# Shaping a nanobody against a bacterial nucleotidyl transferase domain

The nanobody in this study covers a mixed surface of helices, strands and loops on a bacterial polymerase nucleotidyl transferase domain-containing protein. Exposed hydrophobic side chains lie there among acidic and basic groups. All structures and binding changes described here come from computation, not from laboratory measurement.

Target sequence: MNRENLIAFLKAHGAEIRGYGVKSLALFGSVARDEATANSDIDLLVEFDGKVTFDCYMDLKFFLEDSLGCPVDVVSKKMLKPQIRDVIETEAIYVS

Starting nanobody: EVQLVESGGGLVQPGRSLTLSCAASGFISDTDEMGWYRQAPGKQRELVALIFRYRIYYADSVKGRFTISRDNAKNSIYLQMNSLRPEDTALYYCAKNKGFGEDGDNDENDYWGQGTQVTVSS

This is the structural model for those sequences.
Amino acid sequence: MNRENLIAFLKAHGAEIRGYGVKSLALFGSVARDEATANSDIDLLVEFDGKVTFDCYMDLKFFLEDSLGCPVDVVSKKMLKPQIRDVIETEAIYVS
Amino acid sequence: EVQLVESGGGLVQPGRSLTLSCAASGFISDTDEMGWYRQAPGKQRELVALIFRYRIYYADSVKGRFTISRDNAKNSIYLQMNSLRPEDTALYYCAKNKGFGEDGDNDENDYWGQGTQVTVSS
Repeated sequence: MNRENLIAFLKAHGAEIRGYGVKSLALFGSVARDEATANSDIDLLVEFDGKVTFDCYMDLKFFLEDSLGCPVDVVSKKMLKPQIRDVIETEAIYVS
Repeated sequence: EVQLVESGGGLVQPGRSLTLSCAASGFISDTDEMGWYRQAPGKQRELVALIFRYRIYYADSVKGRFTISRDNAKNSIYLQMNSLRPEDTALYYCAKNKGFGEDGDNDENDYWGQGTQVTVSS
């Protein structure tokens, strides 16, 4: 999955993604840097609208993995220290 | 349920090197944000380095001299400290952030080690 196709998919499914409690979503990692290989995970930085249940988190993860056919790592923006979050933000590409 | 144990501290001369280790007794993974902090006598504890997957942050005072790393097979993180200076003298702590689904401030760590002393003096 290249970067542009992933962005297009995420935008097309924006309503479904918001249904899982997602306030904002960004790519980071190798896909965002356009360096992904066939076995690369997809890294998504997600801000939730508040407290998300484990079930909603897993449902989002499984929806994305099933749709994209590869592992997806969903990372909560709020769980990271500001310093590491800032590092990720330099490469992040926001979709919402 | 995570216990963190630091080791590798000691007394060294300026300009020398030490490697600190932090072994976790609980489950850790690449998705865990972990880091090293230090506290000198009479000072507040300060962040030294953070690691999350392959992303790393260093405090300006240690950039270029210290290297953080992770070895998932040994359930451990490390701090390689080169070109040590007297101002690096401190009690060094390993820390881990909360796992997914937990409430809390993003600036807090849930798990701390007991610390390992590093003393740099001639």

Residues are numbered sequentially along each chain, not by an antibody scheme. Every mutation is in the binder, and each design is built from the running best and compared with it.

## CDR2 and the edge of the interface

The first design changes Tyr57 to Glu, and computed binding goes down. The binder's tyrosine rests against target Gln83, whereas the glutamate variant cannot be placed reliably on the target. A charge may be unwelcome at this spot. The starting nanobody remains the running best.

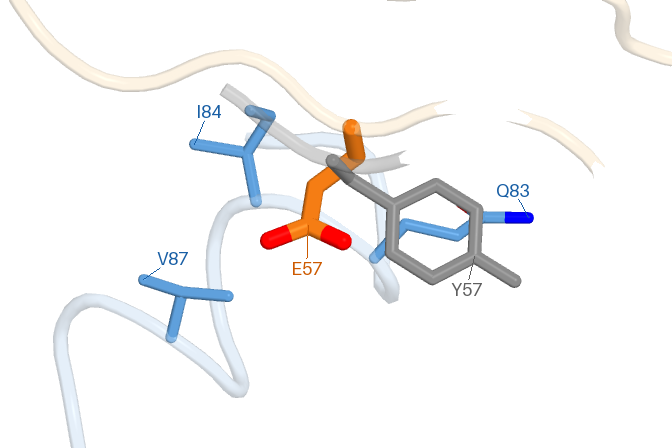
Tyr57 to Glu, with the old side chain in gray, the new one in orange, and target Gln83, Ile84 and Val87 in blue. Only one of the repeated predictions is pictured each time, with dashes for its possible hydrogen bonds; a bond that most other predictions lack is treated as absent in the text.

Changing Ile56 to Trp leaves computed binding about level. Either side chain only grazes target Ile84, so the larger ring finds no extra packing, and binder Arg55 loses its contact with target Ile88. Ile56 stays.

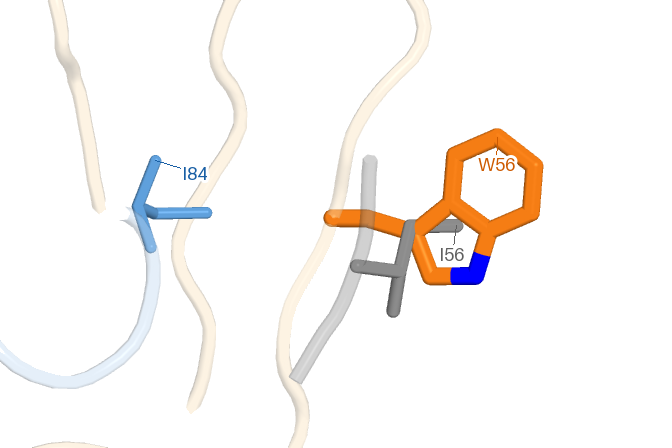
Ile56 to Trp beside target Ile84.

Tyr54 to Glu is predicted to strengthen binding, and this design becomes the running best. Neither residue holds a steady contact with the target in this comparison, so the contacts do not explain the gain.

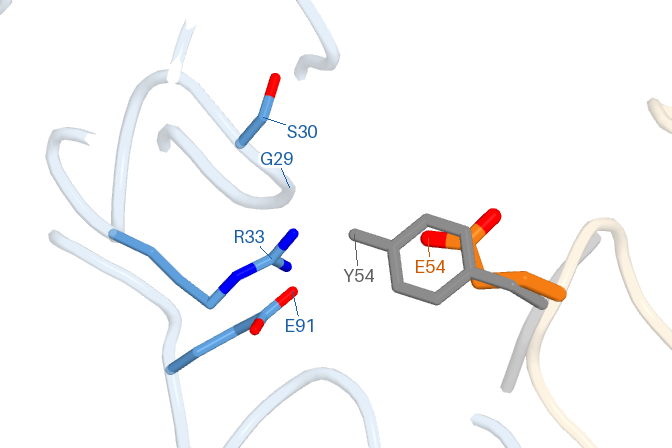
Tyr54 to Glu with target Gly29, Ser30, Arg33 and Glu91.

## CDR1 and CDR3 around target Lys81

When Glu33 to Ile is paired with Phe100 to Ile, computed binding drops sharply. Binder Glu33 lies against target Leu80 and Lys81 and hydrogen bonds to the lysine's backbone, while binder Phe100 nestles among target Phe48, Val52, Tyr57, Ser76 and Met79. The variant has no dependable bound structure and is set aside, with the blame impossible to divide between the mutations.

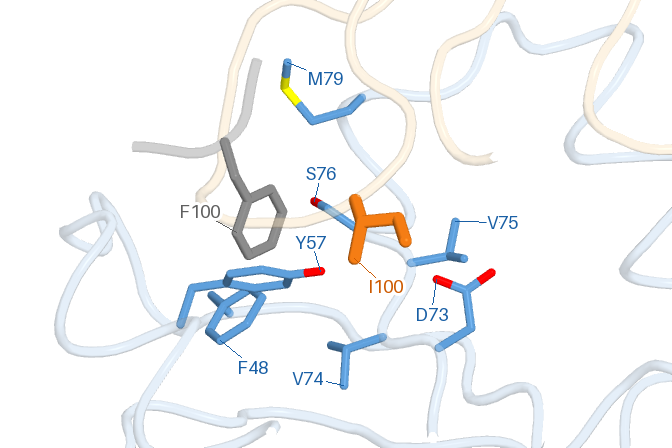
Phe100 to Ile, with the variant laid onto the earlier design's pose, near target Phe48, Tyr57, Ser76 and Met79.

Glu33 to Leu on its own is predicted to weaken binding greatly, and again no trustworthy complex emerges. Leucine is similar to glutamate in size, but its side chain cannot accept a hydrogen bond from the backbone of target Lys81. This suggests that the carboxylate matters more than the bulk, and Glu33 is retained.

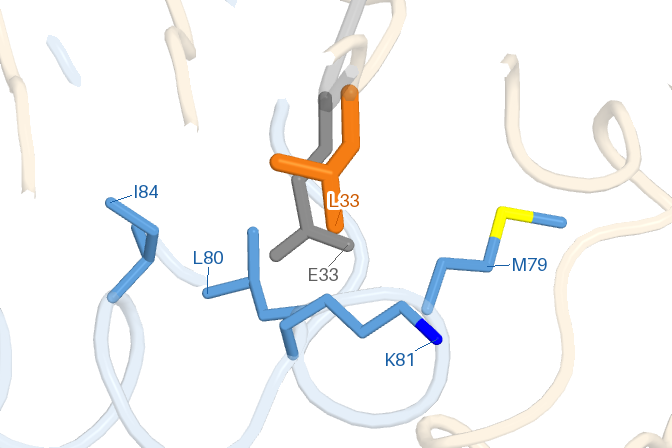
Glu33 to Leu with target Met79, Leu80, Lys81 and Ile84.

Asp30 to Tyr together with Asn97 to His makes little difference to computed binding. Position 30 has no lasting target contact in either form. Binder Asn97 hydrogen bonds to target Lys81 and the backbone of target Met79, whereas histidine simply leans on that lysine. Binder Asn109 also loses its hydrogen bond to the lysine. These bonds appear replaceable, but the pair is not kept.

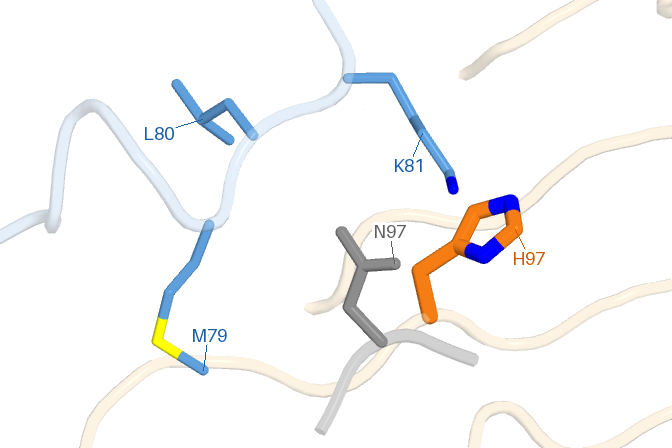
Asn97 to His next to target Met79, Leu80 and Lys81.

## The target's charged side chains

With Arg53 to Lys, computed binding goes up by a large margin. Both residues form salt bridges with target Asp43 and Asp73, and binder Thr31 now also touches target Asp73. The charge is unchanged, so lysine's compact tip may fit this acidic pair better than arginine's broad, flat group. Lys53 joins the running best.

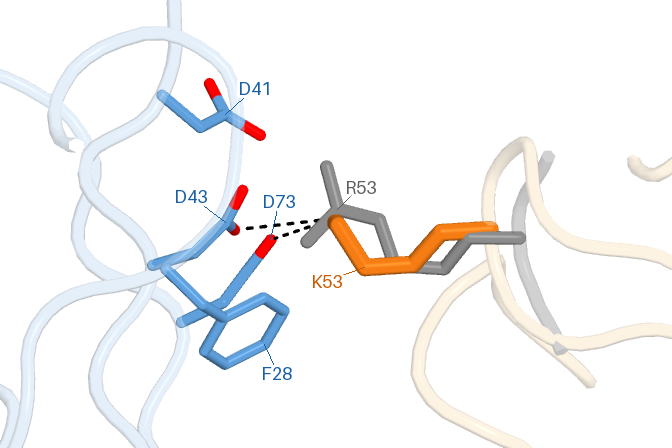
Arg53 to Lys with target Phe28, Asp41, Asp43 and Asp73.

Asp110 to Asn leaves predicted binding essentially unchanged. The aspartate has no steady partner here, while the asparagine hydrogen bonds to target Lys81. A surface hydrogen bond often just replaces one with water, which may be why it adds so little. Asp110 stays.

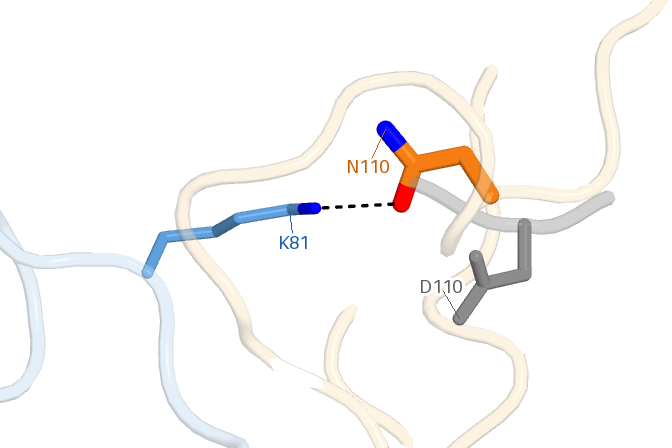
Asp110 to Asn beside target Lys81.

Changing Arg55 to Tyr is predicted to strengthen binding. The arginine touches target Ile88 and forms a salt bridge with target Glu91, but sits near the like charge of target Arg33. Tyrosine packs against target Phe28, Val87, Ile88 and Glu91, and hydrogen bonds to the target's Arg33, Glu91 and Gly29 backbone. A neutral ring with a hydroxyl seems to suit this mix of nonpolar and charged groups. Tyr55 is carried forward, although binder Glu54 now lies near the similarly charged target Asp43.

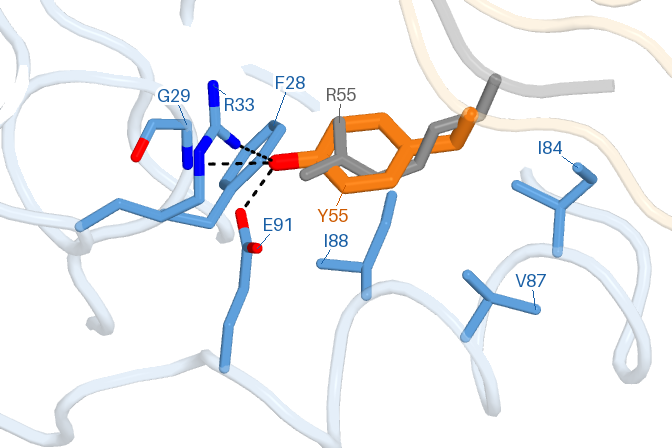
Arg55 to Tyr among target Phe28, Gly29, Arg33, Val87, Ile88 and Glu91.

The next design combines Thr31 to Lys with Glu102 to Ala, and computed binding goes up. Where threonine only brushes target Asp73, lysine packs against it, despite the nearby positive charge of target Lys61. Binder Glu102 has no steady contact, while alanine lightly meets target Lys78 and Met79. Elsewhere in CDR3, Gly104 gains a backbone-to-backbone hydrogen bond with target Lys78, and Asp105 gains a salt bridge with target Arg85. The loop may be settling closer, but neither mutation can be credited alone. Both enter the running best.

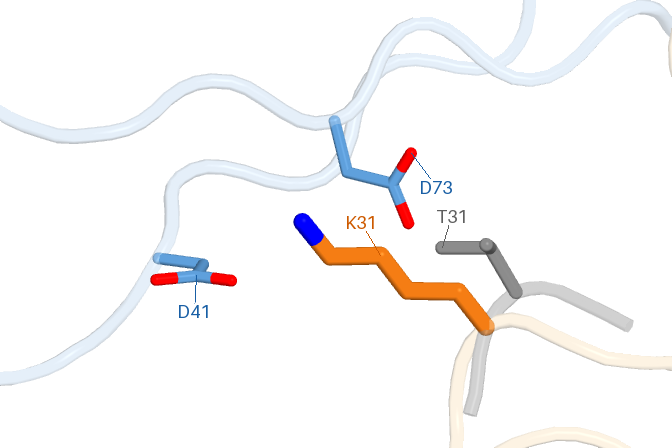
Thr31 to Lys with target Asp41 and Asp73.

## Around the hydrophobic patch

Glu33 to Arg combined with Tyr55 to Gly sends computed binding far down. The first mutation reverses the charge beside target Lys81, and the second removes the ring that covers target Phe28, Val87 and Ile88. Either could be costly, but there is no reliable complex to inspect. The design is discarded.

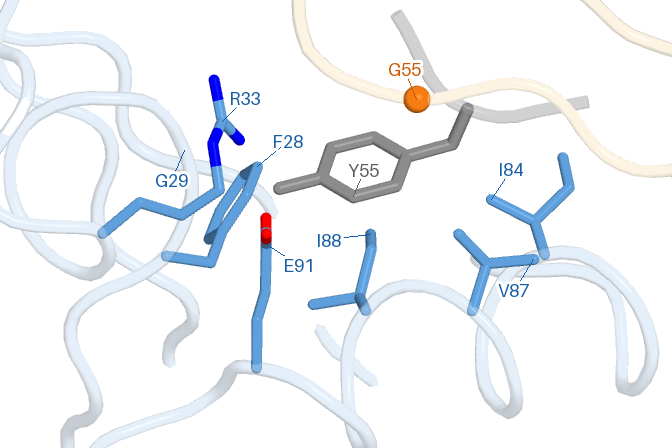
Tyr55 to Gly among target Phe28, Gly29, Arg33, Val87, Ile88 and Glu91.

Together, Phe52 to Leu and Gly99 to Ser are predicted to weaken binding. Binder Phe52 fills a patch made of target Phe28, Val75, Leu80, Ile84 and Ile88, whereas leucine only skims part of it. Serine loses glycine's faint contact with target Met79. Nearby contacts shift too, including a new salt bridge from binder Lys31 to target Asp73. Poorer hydrophobic packing is a plausible cause, though it is not isolated, and neither mutation is kept.

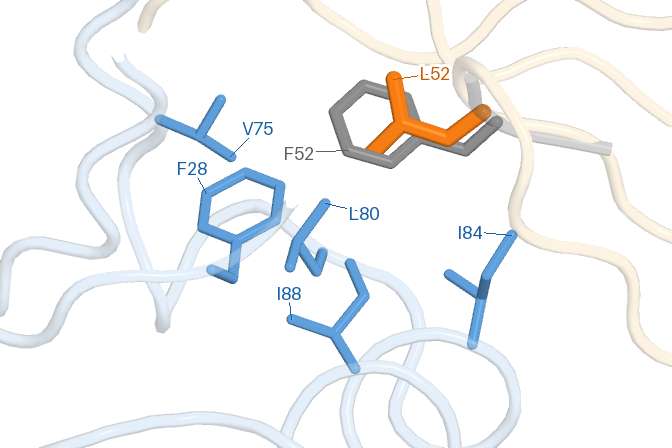
Phe52 to Leu with target Phe28, Val75, Leu80, Ile84 and Ile88.

## CDR3 and the surface around target Gln83

Computed binding holds about steady with Asp103 to Glu. Aspartate rests on target Lys78, while the longer glutamate only grazes target Lys51 and Lys78. New contacts from binder Glu54 to target Arg33 and binder Asp105 to target Pro82 bring no net benefit, so Asp103 stays.

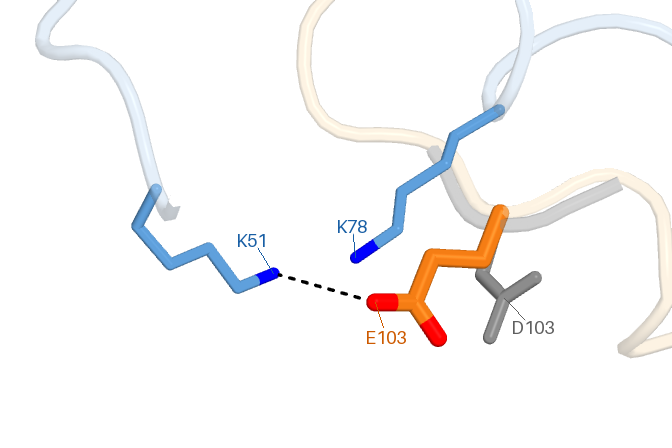
Asp103 to Glu near target Lys51 and Lys78.

Phe100 to Met has little effect on predicted binding. Methionine keeps the ring's contacts with target Val52 and Tyr57 but gives up target Thr53 and Phe54. Binder Asp103 and Gly104 let go of target Lys78, and packing around target Ile84 is redistributed. A flexible hydrophobic side chain appears adequate here, but Phe100 remains.

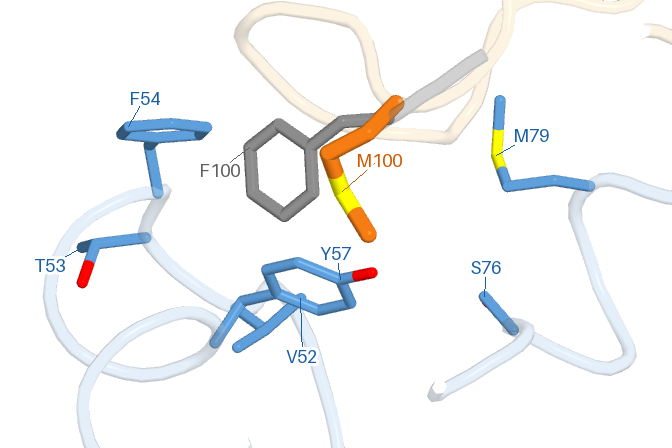
Phe100 to Met with target Val52, Thr53, Phe54 and Tyr57.

Changing the binder's Tyr57 to Ser leaves computed binding much the same. Serine still packs against target Gln83, and binder Leu50 now does so too. The aromatic ring therefore seems dispensable, though the running best keeps it.

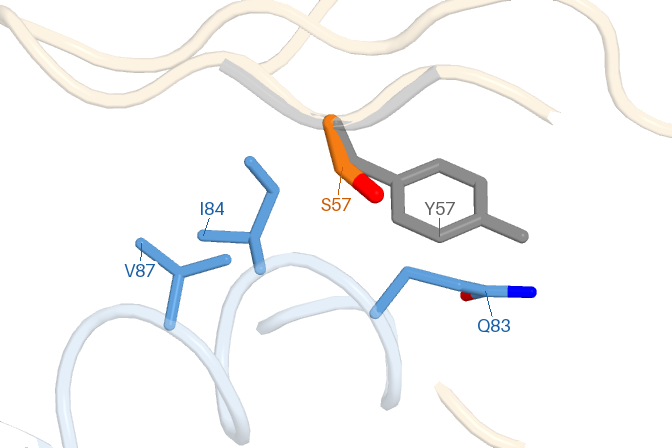
Tyr57 to Ser beside target Gln83, Ile84 and Val87.

With Glu33 to Leu and Gly104 to Ala, computed binding goes down. Leucine packs against target Leu80, Lys81 and Ile84 but lacks glutamate's hydrogen bond to the backbone. Glycine bonds to the backbones of target Lys78 and Met79, while alanine keeps only the Lys78 bond and rests on target Met79 and Leu80. Added packing apparently fails to repay the lost hydrogen bonds, in line with the earlier result for leucine alone. The pair is dropped.

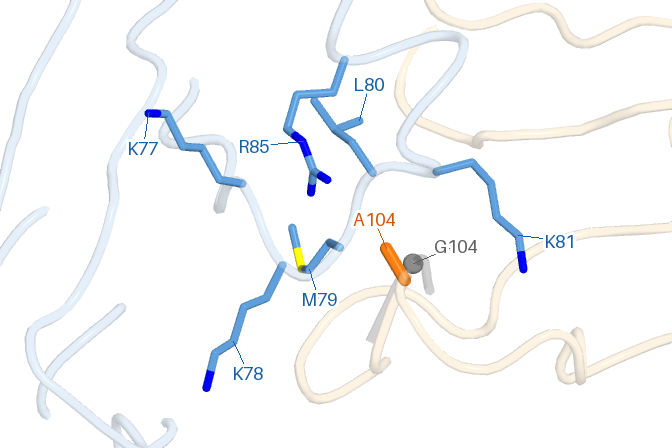
Gly104 to Ala with target Lys78, Met79, Leu80, Lys81 and Arg85.

A design carrying Glu33 to Thr and Gly104 to Asp is predicted to weaken binding. Threonine scarcely reaches target Lys81 and Ile84, aspartate only brushes target Lys51 and Lys78, and binder Asp103 loses its packing on the latter. Both mutated positions give up their hydrogen bonds to the target's backbone, so either may contribute. The running best is unchanged.

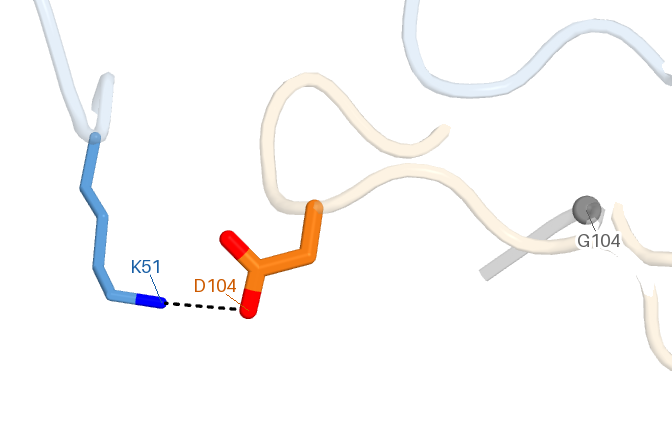
Gly104 to Asp near target Lys51, with the old binder laid onto the new pose.

After Asp105 to Gly, computed binding hardly moves. The salt bridge with target Arg85 gives way to a light touch on target Pro82. That ion pair may contribute little, as is common for charges exposed to water. Asp105 stays.

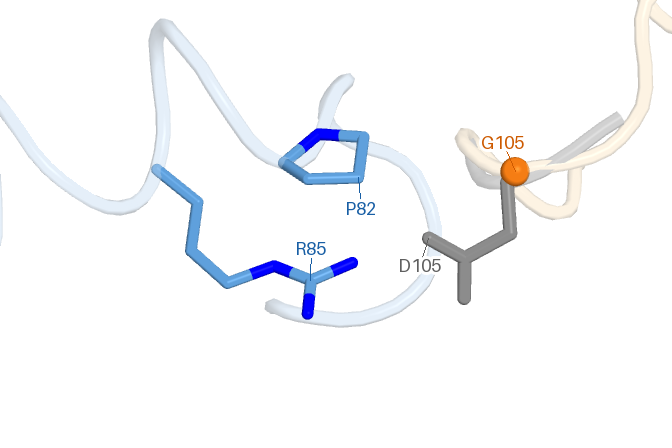
Asp105 to Gly with target Pro82 and Arg85.

Changing the binder's Tyr57 to Leu lowers computed binding, and tyrosine is retained. Both residues lie against target Gln83, so the contacts alone do not explain the loss. Since serine is tolerated while glutamate and leucine fare worse, this position may prefer an uncharged side chain with a hydroxyl.

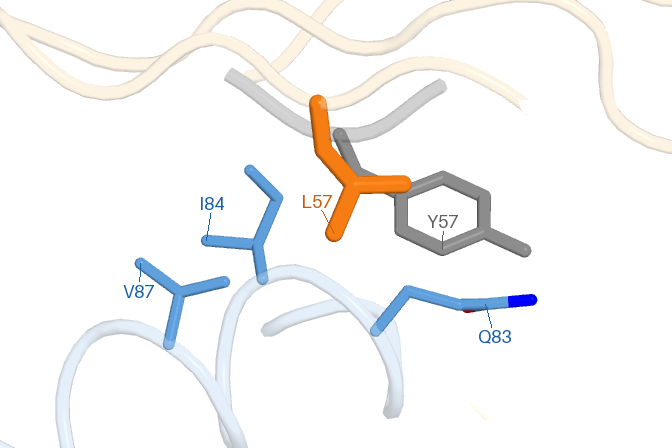
Tyr57 to Leu beside target Gln83, Ile84 and Val87.

## The whole interface

The best design overall carries Thr31 to Lys, Arg53 to Lys, Tyr54 to Glu, Arg55 to Tyr and Glu102 to Ala. Its computed binding is far stronger than that of the starting nanobody, and its interface is predicted with confidence.

Its sequence: EVQLVESGGGLVQPGRSLTLSCAASGFISDKDEMGWYRQAPGKQRELVALIFKEYIYYADSVKGRFTISRDNAKNSIYLQMNSLRPEDTALYYCAKNKGFGADGDNDENDYWGQGTQVTVSS

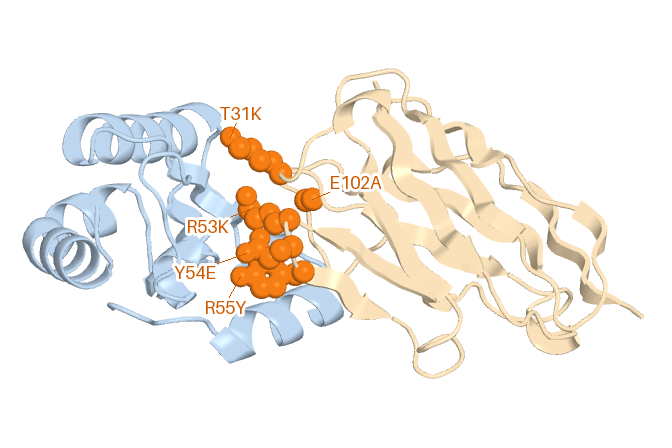
The whole final complex, with the target in pale blue, the binder in pale orange, and side chains that differ from the start as orange spheres.

The predictions favor a binder whose CDR2 covers the target's hydrophobic patch and matches the charges around it. That means lysine over arginine at position 53, facing target Asp43 and Asp73, and tyrosine at 55 for both packing and hydrogen bonds. It probably also means phenylalanine at 52. Glutamate is preferred to tyrosine at 54, where in the final complex it forms a salt bridge with target Arg33 but also lies near target Glu91.

Outside CDR2, the predictions favor Glu33, hydrogen bonded to the backbone of target Lys81, and a sizeable hydrophobic residue at 100, either phenylalanine or methionine. Binder Lys31 and Ala102 are favored as a pair. Gly104 is worth keeping for its backbone hydrogen bonds, although it is never changed alone.

The predictions argue most consistently against replacing Glu33, since every design that does so fares worse. They also disfavor glutamate or leucine at 57 and, less certainly, smaller side chains in place of the rings at 52 and 55. An extra polar contact at the rim, as at 105 or 110, is not enough by itself to raise computed binding.